Shaping a minibinder for an autophagy-related protein

How can a small protein cover a greasy surface that is bordered by charges? That is the problem posed by this site on an autophagy-related protein from Oikopleura dioica. Nonpolar side chains line the space between a helix and a strand with an exposed backbone edge, while arginines and acidic residues lie around them. Every structure and outcome here is computed, and nothing has been measured.

The target sequence: MSSTDELAKFNSLTKDERVMSSGRIRAKYPSKVPIVLHRSAGNTAVPELSRFRYLVPVDLRVSELITVIRRNIKDSEFDESKSLFLIINNSVMPSSSQTVAELDQLYKNEDGFLYMNYSGENTFGA

The starting binder, 80 residues long: DEEEDDEDLTEEEKAERKRTLAMMERLASLFTEEEKRSPDGKKVKRLLAKLKKSPKNFKKKLKELDKAFFRILFPPFSDD

This is the structural model for those sequences.
Amino acid sequence: MSSTDELAKFNSLTKDERVMSSGRIRAKYPSKVPIVLHRSAGNTAVPELSRFRYLVPVDLRVSELITVIRRNIKDSEFDESKSLFLIINNSVMPSSSQTVAELDQLYKNEDGFLYMNYSGENTFGA
Amino acid sequence: DEEEDDEDLTEEEKAERKRTLAMMERLASLFTEEEKRSPDGKKVKRLLAKLKKSPKNFKKKLKELDKAFFRILFPPFSDD
Repeated sequence: MSSTDELAKFNSLTKDERVMSSGRIRAKYPSKVPIVLHRSAGNTAVPELSRFRYLVPVDLRVSELITVIRRNIKDSEFDESKSLFLIINNSVMPSSSQTVAELDQLYKNEDGFLYMNYSGENTFGA
Repeated sequence: DEEEDDEDLTEEEKAERKRTLAMMERLASLFTEEEKRSPDGKKVKRLLAKLKKSPKNFKKKLKELDKAFFRILFPPFSDD
């Protein structure tokens, strides 16, 4: 199944279906957090990742998550001097020292997934 | 065959490479035992050991490491 088909299938799920899905994933991988990660809408300064659903370790720090994303977007097309920012629930910029476990505790969606966006610019700090 | 980068690195570049390796060792410490035994986990262990001993081919090895780390730490999942 292609990544485009996976996105369409995910977007077609009801909330109850997402709750069941995240519950199965969390039961299978108790040391991981299932995140839904997208490029911020309208931000074309950074390339988009090819997939949007990821399992990340609970002890991963925000600074490390940002670094891994940055290094895997595009090797030659993204300037390493450019900043990459994470936004949770389209409203919160987490501290670089927080862990994924802390973000999950604070910001996990009612459907059991942790939703994040990445952006090449701070919306008002660009 | 040695990389020219090793002999011409500024002190700042040397320090940045050291911080990068420290972060990668930290990331490797997050692997489960199953992930450590995987082909990518074994590759990470070998490449990190080589880079700690000698920074030869740092950029090439770093690129391989970045891909392996992404596959281990950010595996995709599906709803069955």

The binder lays its second and fifth helices against the target, then runs its tail loop along the target strand carrying Tyr54 and Leu55. All edits are in the binder, and each step is compared with the current lead, initially the starting design.

1. What happens with Leu27Phe, Leu73Glu and Asp79Ser? The set is predicted to be severely damaging and is dropped. No reliable pose remains to inspect. Previously, helical Leu27 rested on target Glu64, and in the tail Leu73 covered target Pro57 while Asp79 bonded to target Ser21 and Arg53. Placing a charge against nonpolar proline may be costly, but the edits cannot be separated.

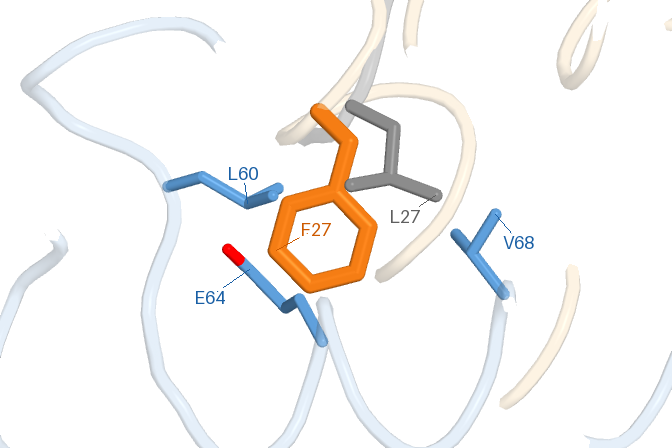
Leu27Phe, overlaid on the earlier pose near target Leu60, Glu64 and Val68, with the old side chain gray, the new one orange and target residues blue. Throughout, dashed lines are the polar contacts of just the one model drawn; the description keeps to bonds found in a majority of the models.

2. How does the binder respond to Asp66Glu and Phe77Tyr? The pair is predicted to be damaging, so the current lead stays. Glu66, in the fifth helix, keeps the salt bridge to target Arg71. In the tail, Phe77 nestled among target Ile25, Pro34, Arg53, Tyr54, Leu55 and Phe113, whereas Tyr77 retains only Arg53. The backbone hydrogen bond from binder Pro75 to target Leu55 also goes. This largely nonpolar pocket probably accommodates a hydroxyl poorly.

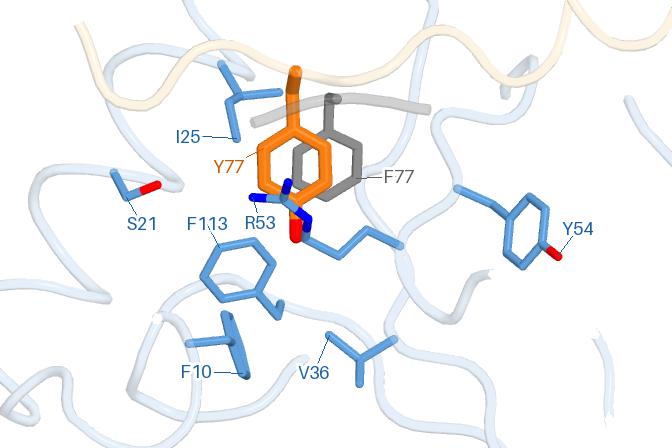
Phe77Tyr, shown with target Ile25, Arg53, Tyr54 and Phe113.

3. What follows from Arg26Gln and Phe74Trp? Together they are predicted to be very damaging, and neither is kept. Gln26, in the second helix, gives up arginine's salt bridge to target Glu64 and hydrogen bond to the target Asp59 backbone. Phe74 filled a pocket of target Tyr54, Val56, Leu60, Leu65, Val68 and Ile69. Trp74 instead lies along the strand, and the backbone bond to target Leu55 disappears, suggesting that the larger ring does not fit.

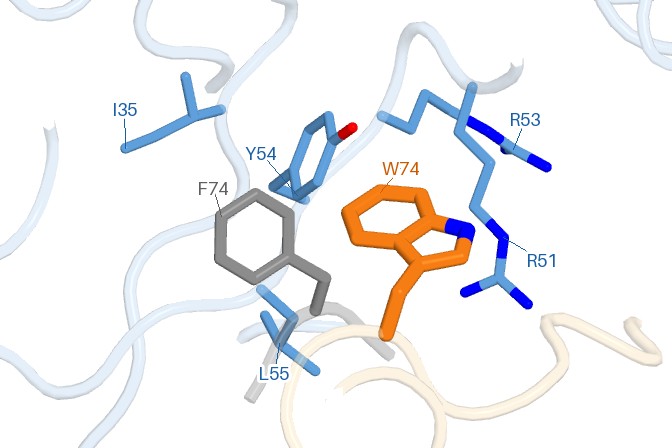
Phe74Trp, with the old binder overlaid on the new pose, near target Arg51, Arg53, Tyr54 and Leu55.

4. What about Leu62Gln and Ser78Asn? This pair is predicted to be advantageous and enters the current lead. Leu62, in the fifth helix, lay against target Arg71, which Gln62 only grazes. Asn78 stays at the fringe of the interface, as serine did. Polar groups may suit these charged margins, but the contacts do not explain the gain.

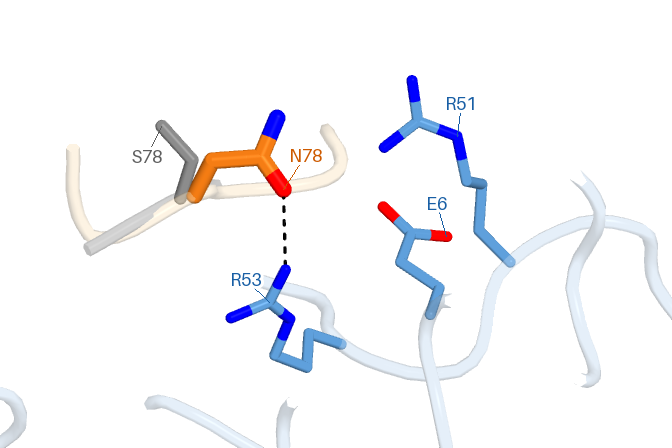
Ser78Asn beside target Glu6, Arg51 and Arg53.

5. Where do Leu27Phe, Asp66Glu and Phe74Leu take the design? They are predicted to be tolerated, with no clear gain, and are set aside. Phe27 adds contact with target Val68, and Glu66 preserves the bridge to target Arg71. Leu74 touches less of the pocket but still meets target Val56, Leu65 and Val68, so an aromatic ring seems optional there. This also casts suspicion on the other edits of steps 1 and 2.

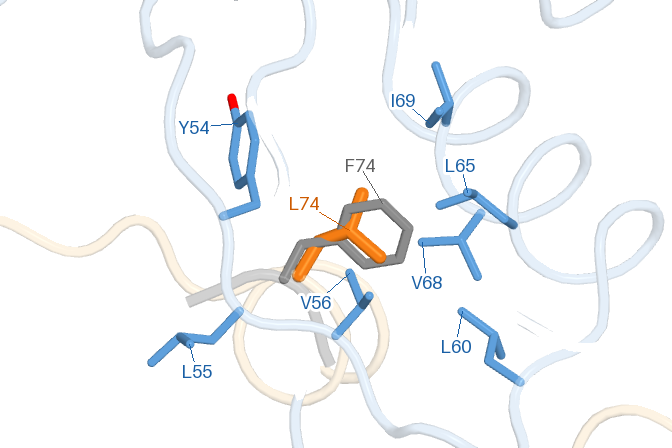
Leu in place of Phe74, among target Tyr54, Val56, Leu65, Val68 and Ile69.

6. What comes of Leu30Glu, Gln62Arg and Pro76Ala? The prediction is severely damaging, with no dependable pose, and all are discarded. Leu30, in the second helix, covered target Pro57, Asp59 and Leu60, while tail residue Pro76 leaned on target Arg51. Glu30 could repel target Asp59, Arg62 could repel target Arg71, and alanine could loosen the tail. These remain guesses.

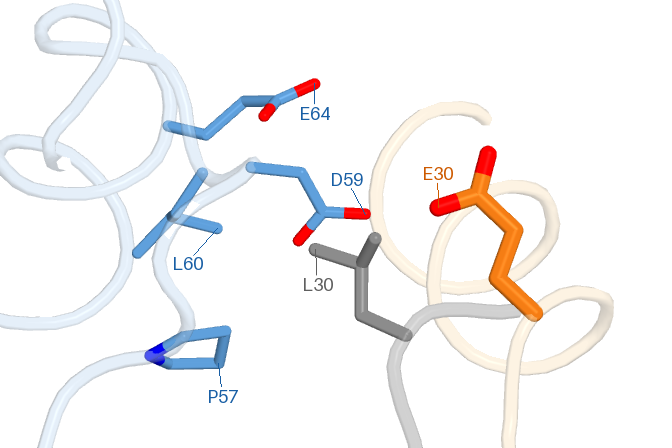
Leu30Glu with target Pro57, Asp59, Leu60 and Glu64.

7. How do Arg26Lys, Asp66Tyr and Pro76Gln fare? They are predicted to be damaging and go no further. Lys26 keeps the bridge to target Glu64 but loses the bond to the target Asp59 backbone. Tyr66 trades its salt bridge for broader packing on target Thr67, Val68 and Arg71, and Gln76 hydrogen-bonds to target Arg51. The new contacts may fail to repay the loss of arginine's reach or proline's rigidity.

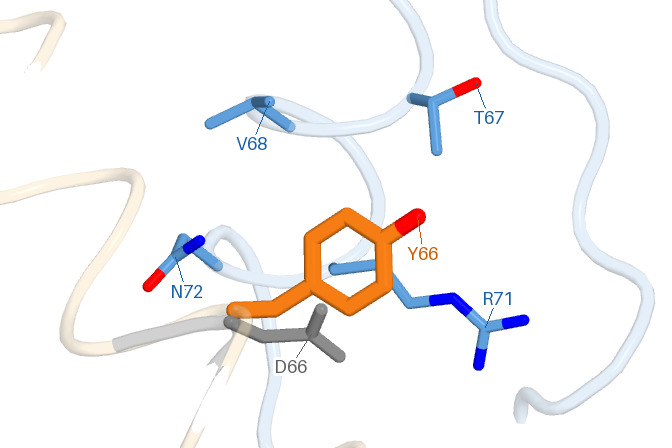
Asp66Tyr alongside target Thr67, Val68, Arg71 and Asn72.

8. What is the effect of Leu30Asn and Asp79Arg? The combination is predicted to be strongly damaging and is dropped. Asn30 abandons target Pro57 and Leu60, and nearby binder Arg26 loses its bond to the target backbone. Asp79 engaged target Ser21 and Arg24, but Arg79 finds no stable partner. Both a shorter, polar residue at 30 and a positive charge near target arginines could contribute.

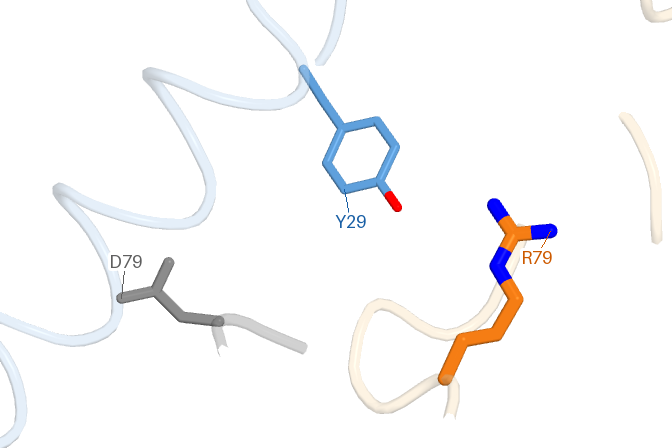
Asp79Arg, with the old binder overlaid on the new pose and target Tyr29 drawn.

9. Do Thr20Glu and Phe77Met change the picture? They are predicted to be tolerated, leaving the current lead in place. Glu20, in the second helix, forms a salt bridge with target Arg71, which threonine only brushed. Met77 loses target Leu55 but keeps the rest of the phenylalanine's partners, including Ile25, Pro34 and Phe113. A flexible nonpolar chain can apparently stand in for the ring.

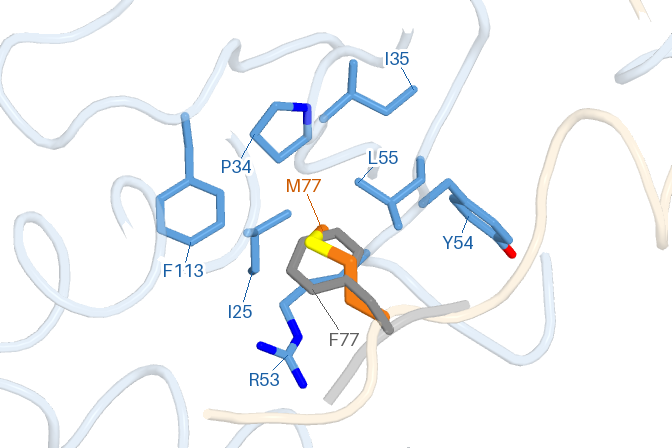
Phe77Met among target Ile25, Pro34, Arg53, Tyr54 and Phe113.

10. What do Gln62Leu, Asp66Gly and Asn78Pro bring? This trio is predicted to be damaging and is not retained. Leu62 regains contact with target Arg71 and Pro78 reaches target Ile25, but Gly66 surrenders its packing and salt bridge with Arg71. The tail also loses its backbone bond to target Leu55. Glycine may weaken the helix, and proline may bend the tail away from the strand.

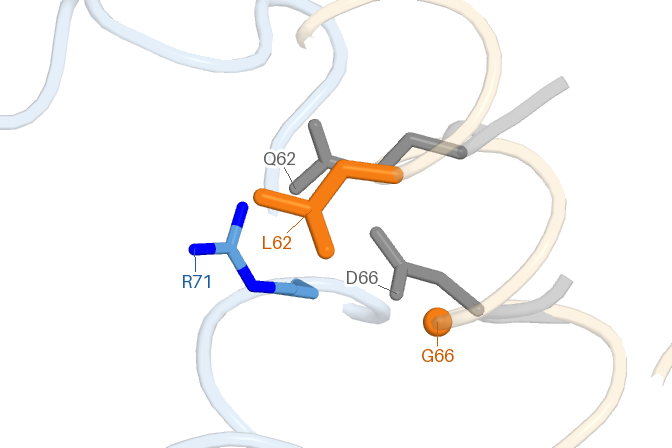
Asp66Gly and Gln62Leu next to target Arg71.

11. How does the design take Asp66His, Pro75Arg and Asn78Ser? The set is predicted to be advantageous and becomes the current lead. His66 rests on target Arg71 without a salt bridge and makes a backbone hydrogen bond with target Asn72. Arg75 preserves the backbone pairing with target Leu55 while adding packing and a hydrogen bond to target Tyr29. Restored Ser78 remains peripheral. The longer reach at 75 may help, though no edit can be credited alone.

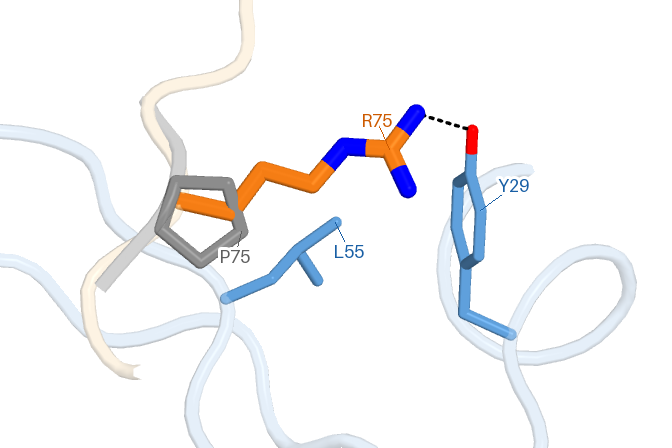
Pro75Arg with target Tyr29 and Leu55.

12. What results from Leu73Phe and Phe74Trp? They are predicted to be highly damaging, and the current lead stands. Phe73 keeps target Pro57 and adds Leu60. Trp74, however, leaves target Leu65, Val68 and Ile69 for the strand from Arg51 to Tyr54. The same displacement appeared in step 3 with a different companion edit, strengthening the inference that tryptophan is too bulky.

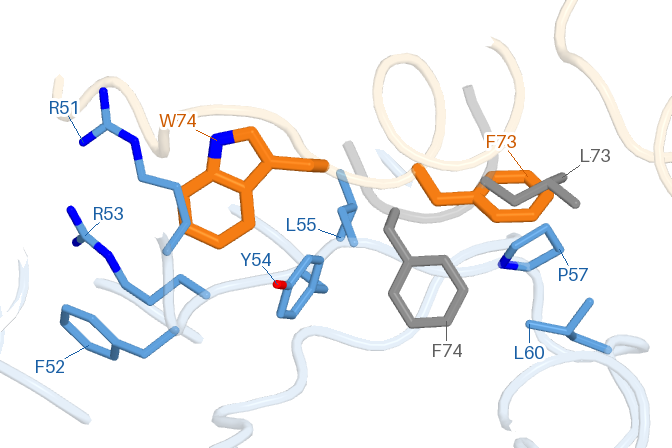
Phe74Trp and Leu73Phe near target Arg51, Phe52, Arg53, Tyr54, Pro57 and Leu60.

13. What difference do Glu35Gln and His66Tyr make? Very little: they are predicted to be tolerated and are not adopted. Gln35, in the third helix, loses the salt bridge to target Lys32, which therefore looks dispensable. Tyr66 spreads onto target Thr67 and Val68 as it did in step 7, so the setback there more likely involved positions 26 or 76.

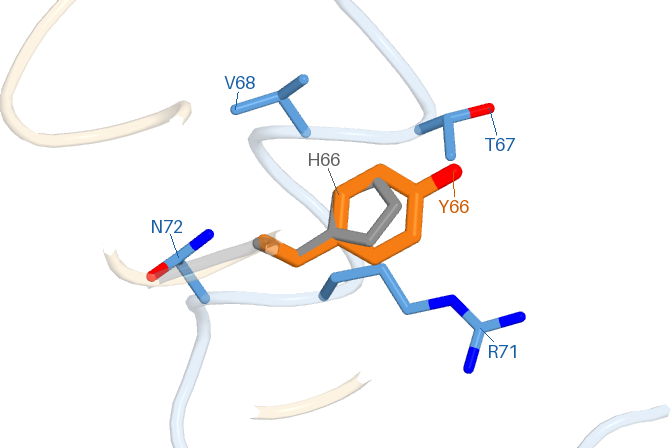
His66Tyr against target Thr67, Val68, Arg71 and Asn72.

14. What happens on making Phe74Met and Phe77Leu together? Binding is predicted to stay about level, so the pair is tolerated but not carried forward. Met74 touches less than the ring did, yet holds target Tyr54, Leu65 and Ile69. Leu77 loses only target Phe113 and keeps the backbone bond to target Arg53. Both pockets appear to need nonpolar filling more than aromaticity.

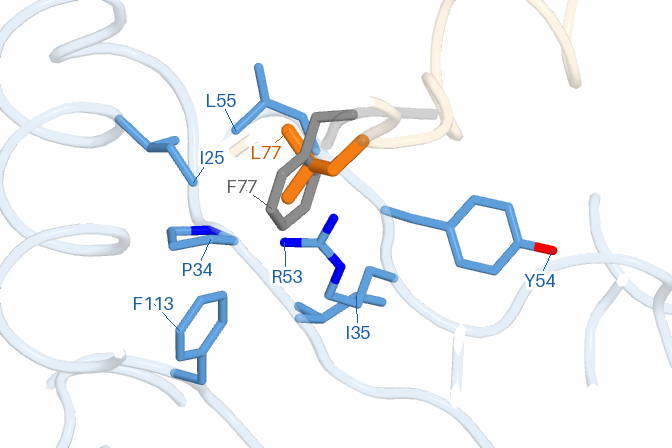
Phe77Leu among target Ile25, Pro34, Arg53, Tyr54 and Leu55.

15. And His66Gln with Arg75Val? These are predicted to be tolerated, without displacing the current lead. Gln66 reproduces histidine's contacts with target Arg71 and Asn72. Val75 loses target Tyr29 but maintains the backbone pairing with target Leu55. That argues against the Tyr29 contact as the main reason for the gain in step 11.

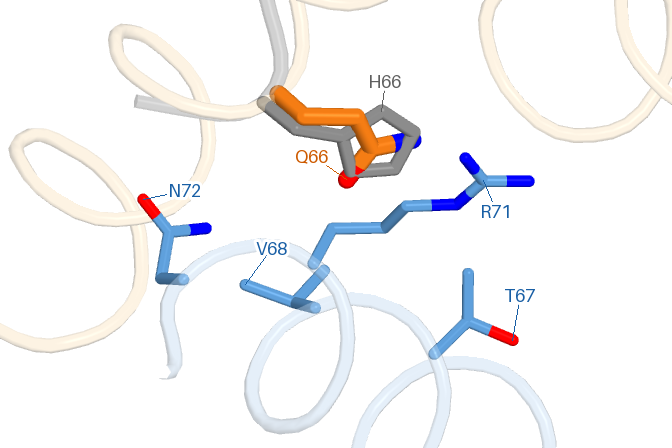
His66Gln beside target Thr67, Val68, Arg71 and Asn72.

16. How do Met23Phe and Phe74Met work out? They are predicted to be advantageous, and both join the current lead. Phe23, in the second helix, lies on target Glu64 and Thr67, just as methionine did. Met74 again meets target Tyr54, Leu65 and Ile69. A rigid ring at 23 may cover the target helix more snugly, but the contacts offer no clear explanation and neither edit is tested alone.

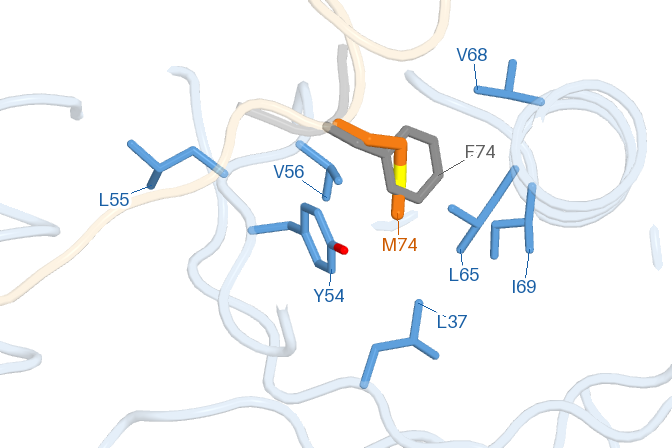
Phe74Met among target Leu37, Tyr54, Val56, Leu65, Val68 and Ile69.

17. What follows Arg26Ile and Leu30Arg? The exchange is predicted to be tolerated, and the current lead is unchanged. Ile26 scarcely reaches target Glu64, but Arg30 now forms salt bridges with both Glu64 and Asp59 and still packs against target Leu60. Arginine seems able to serve this acidic patch from either helical turn, its long stem supplying nonpolar contact that Asn30 lacked.

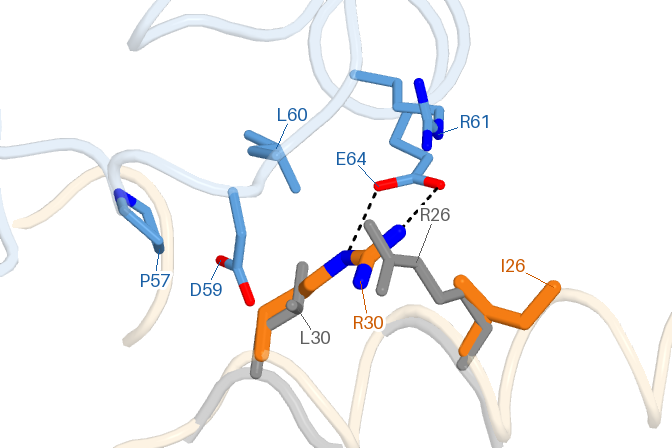
Leu30Arg and Arg26Ile facing target Pro57, Asp59, Leu60, Arg61 and Glu64.

18. What do His66Gln and Asp79Thr do? The prediction is that they are tolerated, with no clear benefit, so they are left out. Gln66 stays on target Arg71. Thr79 replaces the salt bridge to target Arg53 with a hydrogen bond, and loses the bond to target Ser21 while packing against it, Phe10 and Phe113. A negative charge here appears optional.

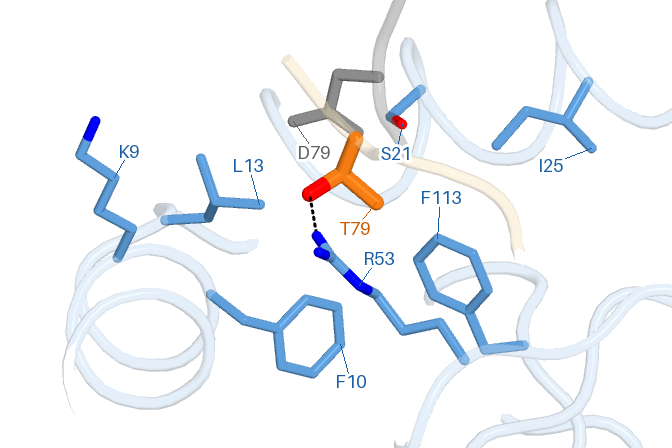
Asp79Thr near target Phe10, Ser21, Arg53 and Phe113.

The best design is the lead from step 16, carrying Met23Phe, Leu62Gln, Asp66His, Phe74Met and Pro75Arg. It is predicted to bind far better than the start, with a confidently modelled interface.

Its sequence: DEEEDDEDLTEEEKAERKRTLAFMERLASLFTEEEKRSPDGKKVKRLLAKLKKSPKNFKKKQKELHKAFFRILMRPFSDD

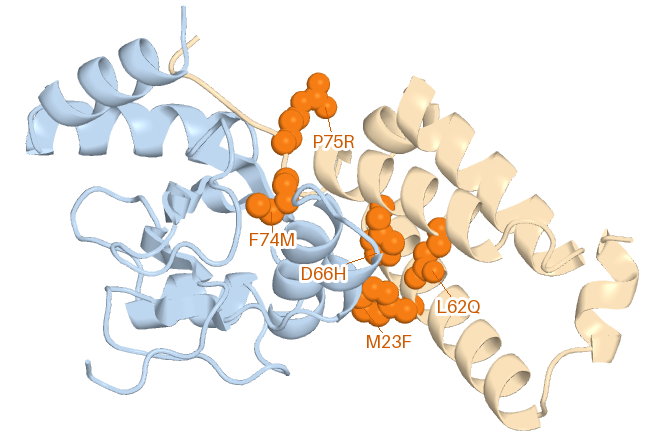
The whole final complex, with the target pale blue, the binder pale orange and side chains that differ from the start as orange spheres.

What, then, does this target want? The predictions favor nonpolar anchors in both pockets: methionine, phenylalanine or leucine at binder 74, near target Leu65 and Ile69, and the same choices at 77, near target Ile25 and Pro34. Between them, position 75 should preserve backbone pairing with target Leu55, which proline, arginine and valine all allow. Binder Phe70, never edited, packs on target Leu49, Tyr54 and Val68. Leu73 and Pro76 are prudent to retain, since their replacements appear only in setbacks.

Along the binder's helices, the predictions favor nonpolar cover at 23 and 27, an arginine at 26 or 30 facing target Asp59 and Glu64, and leucine or arginine at 30 to cover target Leu60. Glutamine at 62 accompanies a gain, while 66 accepts varied side chains that lie against target Arg71. Aspartate or threonine suits 79.

The clearest thing to avoid is tryptophan at 74. Tyrosine at 77, glutamate or asparagine at 30, glycine at 66 and arginine at 79 are also suspect, though each is seen only alongside other edits.